# Fitting a nanobody to the strands of a DUF2147 protein

The surface this nanobody covers is built mostly from β-strands, where hydrophobic side chains and glycines lie among polar and acidic residues. It belongs to the target, a DUF2147 domain-containing protein from *Acidisoma*.

Target sequence: MIGLASAAPLAQAGGTKTEVWSGAYHCAQGATGLTLTLLVQPDGGTVGLFEFYPVSANPAVPTGCFDMAGMMDRNHHLVLAPGAWRRRPDNYVTVGLTGDETAGDHLVGTIQGPGCTTFALTRQTTPTQPSACASVTS

Starting nanobody (VHH): EVQLVESGGGLVQAGGSLGLSCSASGLTSSILMMGWYRQAPGKQREFVARITSAGSTNYADTVKGRFTISRDNAKNTVYLQMNSLKPEDTAVYYCSSYVSPYEQYWGQGTLVTVSS

Residues are numbered sequentially along each chain, without an antibody numbering scheme. All structures and effects described here come from computation, and none has been measured in the lab.

At the start, the nanobody's CDR1 lies over the target's Val47 and Ala69, CDR2 and the framework meet Asp43, and CDR3 reaches Leu39, Gln41 and Asp67. Each variant makes one substitution in the best design so far and is compared with it.

## 1. What does histidine do at position 100?

S100H replaces a CDR3 serine that hydrogen-bonds to the target's Asp67. The modelled interface deteriorates sharply.

The histidine bonds to the target's Arg86 instead. The binder's Tyr102 gains hydrogen bonds to Arg86 and the Leu49 backbone, while its Arg50 loses contact with Gly45. The ring may be too bulky for this spot, and the new bonds evidently do not compensate.

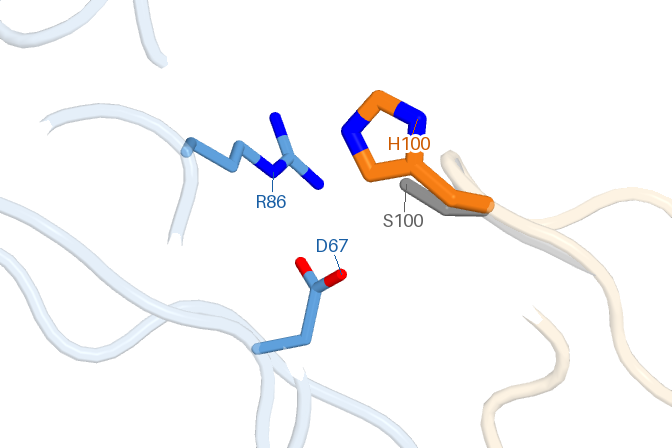
S100H by the target's Asp67 and Arg86, with the old binder laid onto the new pose, the old side chain gray, the new one orange and target residues blue. The close-ups each come from a single predicted structure, whose polar contacts are dashed; only those that persist from model to model count as bonds in the text.

## 2. How does arginine compare with tyrosine at position 98?

Tyr98 in CDR3 rests against the target's Gln41 and Val47. Y98R is predicted to destabilize the complex severely.

The variant has no reliable binding pose from which to read contacts. A flexible, charged side chain is probably a poor substitute for a flat ring covering a valine.

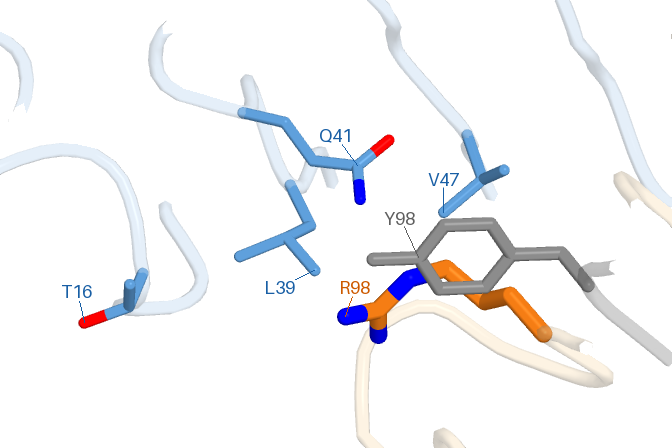
Y98R with the target's Thr16, Leu39, Gln41 and Val47.

## 3. What happens with aspartate at position 104?

Q104D changes a CDR3 glutamine that only grazes the target's Gln41. The calculation strongly disfavors it.

The nanobody can no longer be placed with confidence, which so faint a contact does not explain. The shorter, charged side chain might disturb the conformation of CDR3.

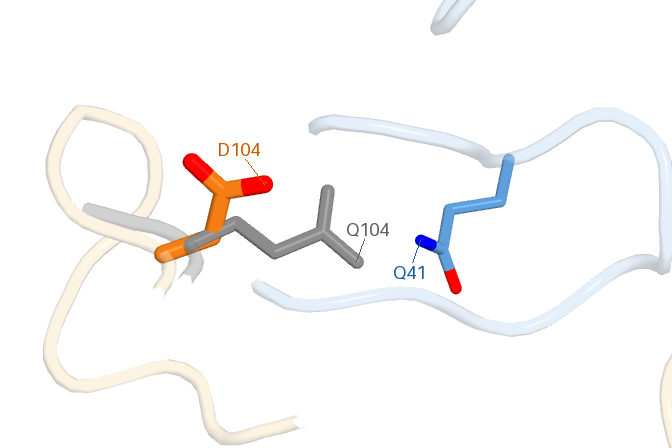
Q104D near the target's Gln41, with the variant laid onto the earlier design's pose.

## 4. How does an aromatic ring fare at position 33?

Met33 in CDR1 lies across the target's Gly45, Val47 and Ala69. M33Y is predicted to be tolerated, with no real gain, so methionine stays.

Of those partners, the tyrosine keeps only Val47. Elsewhere, the binder's Tyr102 picks up hydrogen bonds to Arg86 and the Leu49 backbone. The gains and losses may roughly cancel.

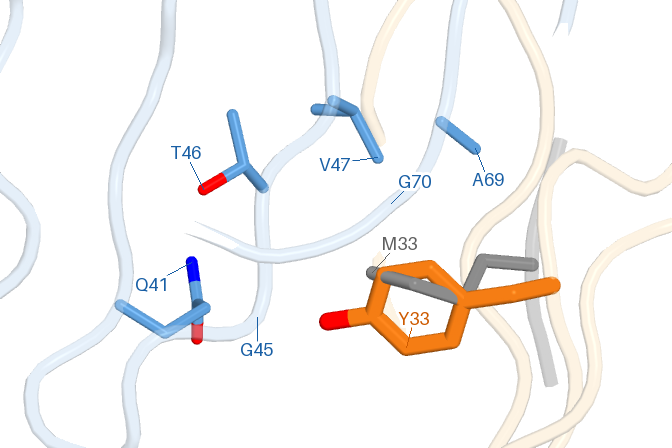
M33Y among target residues including Gly45, Val47 and Ala69.

## 5. What about histidine at position 32?

L32H replaces a CDR1 leucine that sits against the target's Val47 and Asp67. This is expected to hurt a great deal.

The model finds no convincing arrangement of the two proteins. Although histidine could in principle bond to an aspartate, its rigid, polar ring probably fits poorly against the neighboring valine.

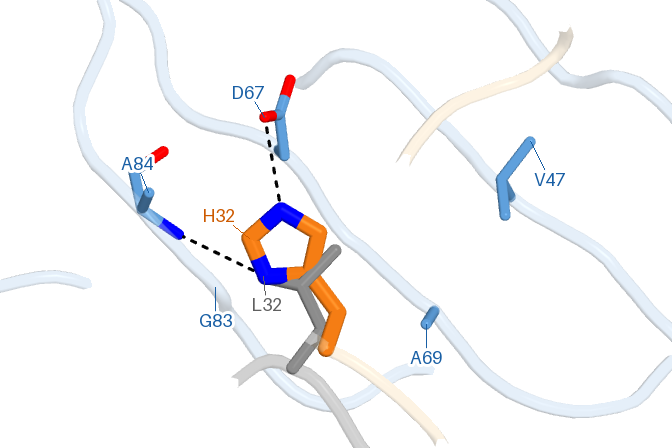
L32H with target residues including Val47, Asp67 and Ala69.

## 6. And tyrosine at position 32?

L32Y puts a larger, less polar ring in place of the same leucine, beside the target's Val47 and Asp67. The substitution is predicted to be highly damaging.

Again the pose is uncertain. With both rings disfavored, the likely problem is size and shape as much as polarity.

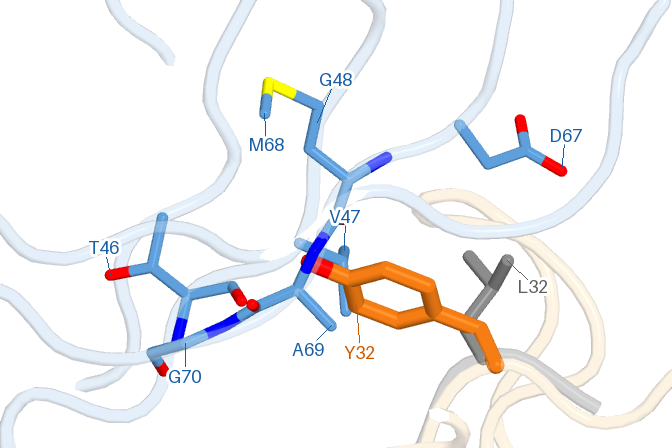
L32Y laid onto the earlier design's pose, near target residues including Val47, Asp67 and Met68.

## 7. What does a positive charge do at position 102?

Y102R replaces the CDR3 tyrosine that leans on the target's Leu39 and Gly48. The modelled interface is about as good as before, and the substitution is not kept.

The arginine merely brushes the target's Ser138, and the nanobody shifts. Its Leu32 gains Ala69 and its Pro101 gains Val47 and Gly48, while Met33 leaves Gly45 and Ser100 loses its bond to Asp67. The new packing seems to offset the losses.

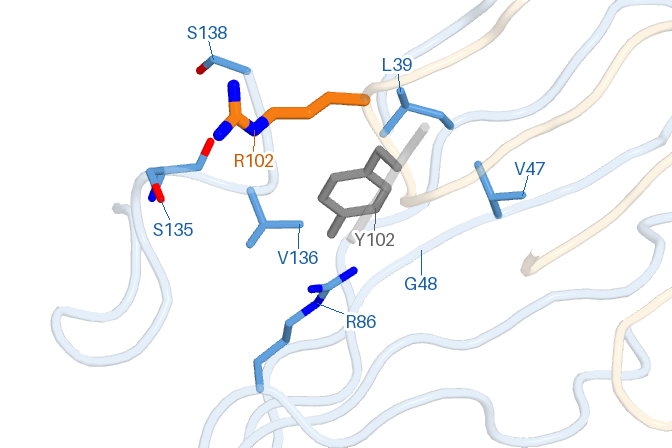
Y102R with target residues including Leu39, Gly48, Arg86 and Ser138.

## 8. How does glutamate compare with methionine at position 33?

M33E puts an acid where the binder's methionine covers the target's Gly45, Val47 and Ala69. The calculation weighs heavily against it.

No dependable pose emerges. Glutamate is close to methionine in length, so charge is the likely cause: this nonpolar patch offers little to repay a carboxylate for the water it would shed.

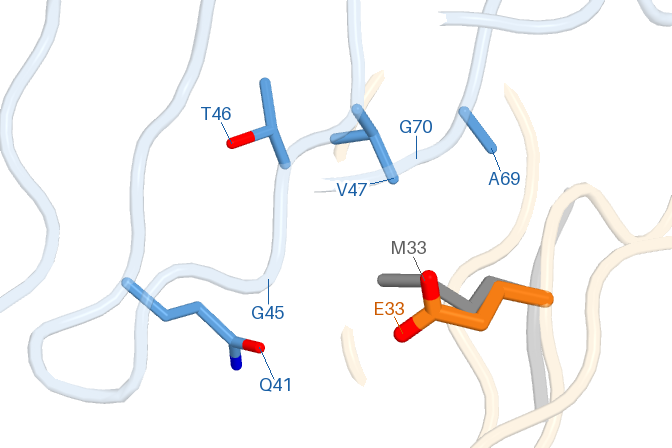
M33E laid onto the earlier design's pose, by target residues including Gly45, Val47 and Ala69.

## 9. What does an extra methyl group do at position 30?

Ser30 in CDR1 is only just in contact with the target's Asp67 and Ala84. S30T is expected to hurt, though less drastically than the earlier losses.

The threonine settles against Ala84, and the binder's framework Tyr94 gains contact with the target's Pro9. These added contacts do not account for the decline. The loop may simply prefer a smaller residue here.

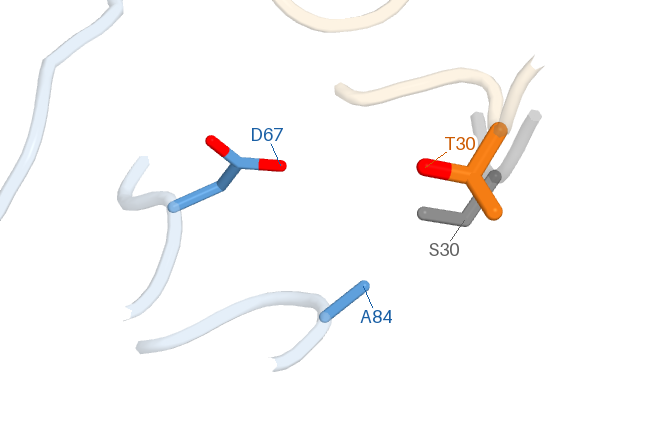
S30T beside the target's Asp67 and Ala84.

## 10. What if leucine takes the place of arginine at position 50?

Arg50 in CDR2 forms a salt bridge with the target's Asp43 and lies against Gly45. With R50L, the modelled interface deteriorates badly.

The model cannot settle on a pose. Leucine has no way to pair with Asp43, which the binder's Tyr37 and Phe47 also contact, so the acid would probably be left partly covered without a countercharge.

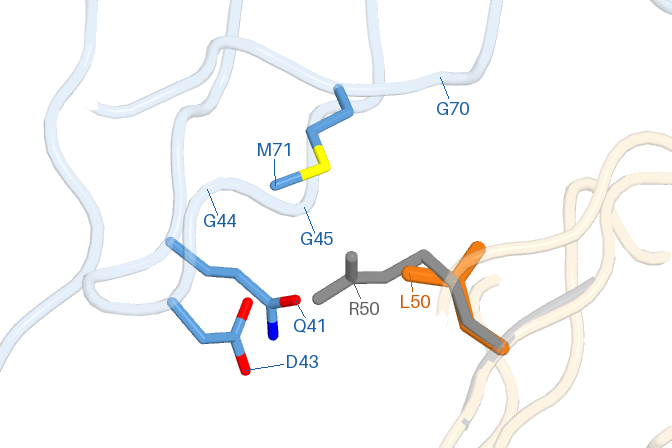
R50L laid onto the earlier design's pose, near target residues including Asp43, Gly45 and Met71.

## 11. How does isoleucine fare at position 33?

M33I offers another hydrophobic side chain to the methionine's partners on the target, Gly45, Val47 and Ala69. It is predicted to destabilize the complex greatly.

The nanobody's placement becomes unreliable. Since tyrosine is tolerated here, bulk alone is an unlikely cause. Isoleucine is shorter than either methionine or tyrosine and branches next to the backbone, so it may fall short of the patch or crowd its neighbors.

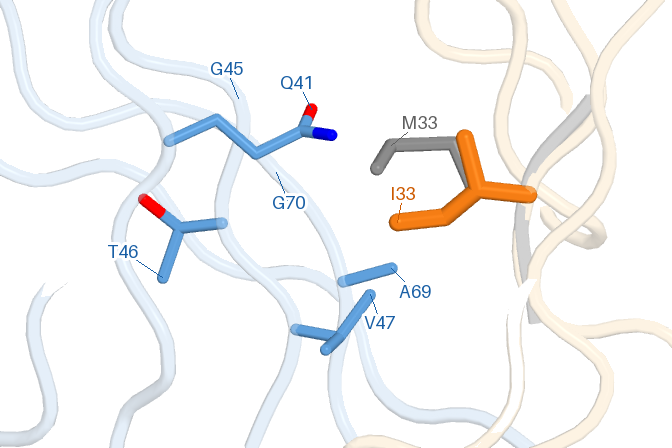
M33I laid onto the earlier design's pose, with target residues including Gly45, Val47 and Ala69.

## 12. What does removing the hydroxyl do at position 102?

Y102F keeps the CDR3 ring that touches the target's Leu39 and Gly48 but drops its polar tip. The modelled interface improves, and this becomes the best design so far.

Phe102 stays on Leu39 as the nanobody shifts. The binder's Leu32 gains Met68 and Ala69, and Pro101 gains Val47. Met33 loses Gly45, and Ser100 loses its bond to Asp67.

Arginine causes a similar rearrangement without benefit, so the advantage may come from keeping a nonpolar ring on Leu39 in the shifted pose.

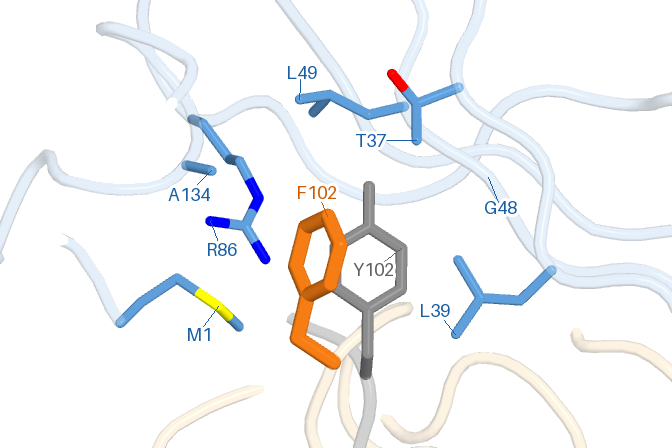
Y102F among target residues including Thr37, Leu39, Gly48 and Leu49.

## 13. What about valine at position 32?

With Phe102 in place, the binder's Leu32 touches the target's Val47, Asp67, Met68 and Ala69. L32V shortens it by one carbon. The substitution is predicted to be advantageous and is carried forward alongside Y102F.

Valine keeps only Val47 and Asp67, and the pose moves again. The binder's Met33 returns to Gly45, Ser100 regains its bond to Asp67, and Phe102 reaches Thr37. Pro101 gives up Val47, Gly48 and Asp67.

The smaller side chain probably lets its neighbors seat better, which fits the poor showing of both rings here.

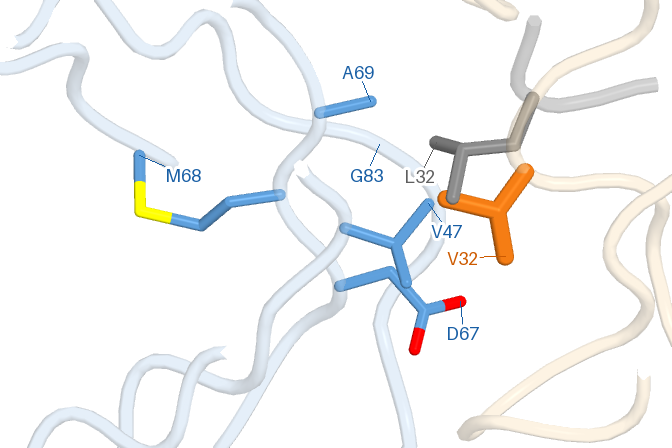
L32V with target residues including Val47, Asp67, Met68 and Ala69.

## 14. What does glutamate do at position 30?

S30E replaces the CDR1 serine that skims the target's Asp67 and Ala84. The calculation disfavors it by a wide margin, so serine stays.

No trustworthy pose is found. Repulsion from Asp67 is plausible, but neutral threonine is also disfavored, so added size may contribute too.

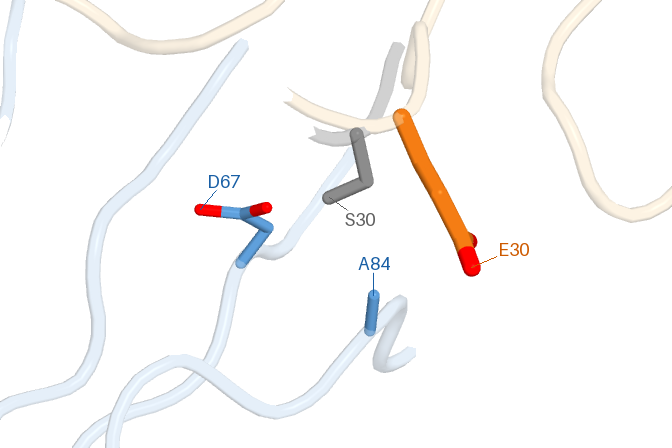
S30E near the target's Asp67 and Ala84.

## 15. How does arginine at position 98 fare alongside Val32 and Phe102?

In the best design so far, the binder's Tyr98 hydrogen-bonds to the target's Gln41 as well as resting on it and on Val47. Here Y98R is predicted to be severely damaging.

As before, the pose is unresolved. The same result in both backgrounds suggests that this site depends on the tyrosine's ring, and perhaps its hydroxyl.

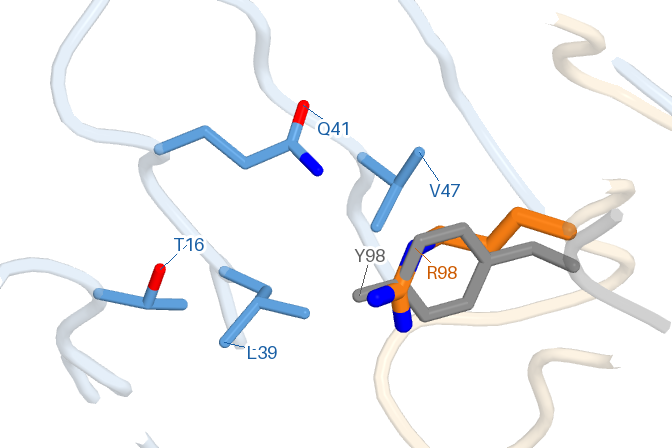
Y98R in the updated design, with the target's Thr16, Leu39, Gln41 and Val47.

## The resulting design

The best design overall is L32V + Y102F. Its modelled interface is much better than the starting one and is predicted with confidence.

Final sequence: EVQLVESGGGLVQAGGSLGLSCSASGLTSSIVMMGWYRQAPGKQREFVARITSAGSTNYADTVKGRFTISRDNAKNTVYLQMNSLKPEDTAVYYCSSYVSPFEQYWGQGTLVTVSS

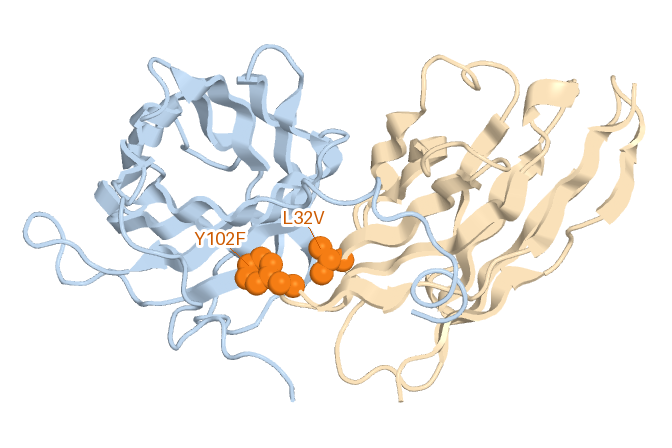
The whole final complex, with the target pale blue, the binder pale orange and the side chains that differ from the start as orange spheres.

## What this target wants from a binder

The predictions favor well-fitted nonpolar cover around the target's Val47. Binder position 32 does best with a compact aliphatic residue such as valine. Position 33 suits a long, uncharged side chain, either methionine or tyrosine. Tyr98 covers Val47 while bonding to Gln41, and Phe102 ends up spanning Thr37, Leu39, Val47, Gly48 and Leu49.

Around that patch, the models favor polar partners for the target's acids. The binder's Arg50 pairs with Asp43, supported by Tyr37 and Phe47, and the small Ser100 bonds to Asp67 and Arg86. Thr52 and Asn58 contact the target's Ala69 and Met71, and Trp106 meets Leu4, though these positions are untested.

The calculations argue against rings at binder position 32, glutamate or isoleucine at 33, arginine at 98, histidine at 100 and giving up the salt bridge at 50. They also favor keeping Ser30 and Gln104, which make little contact yet are predicted to be costly to change in the ways tried.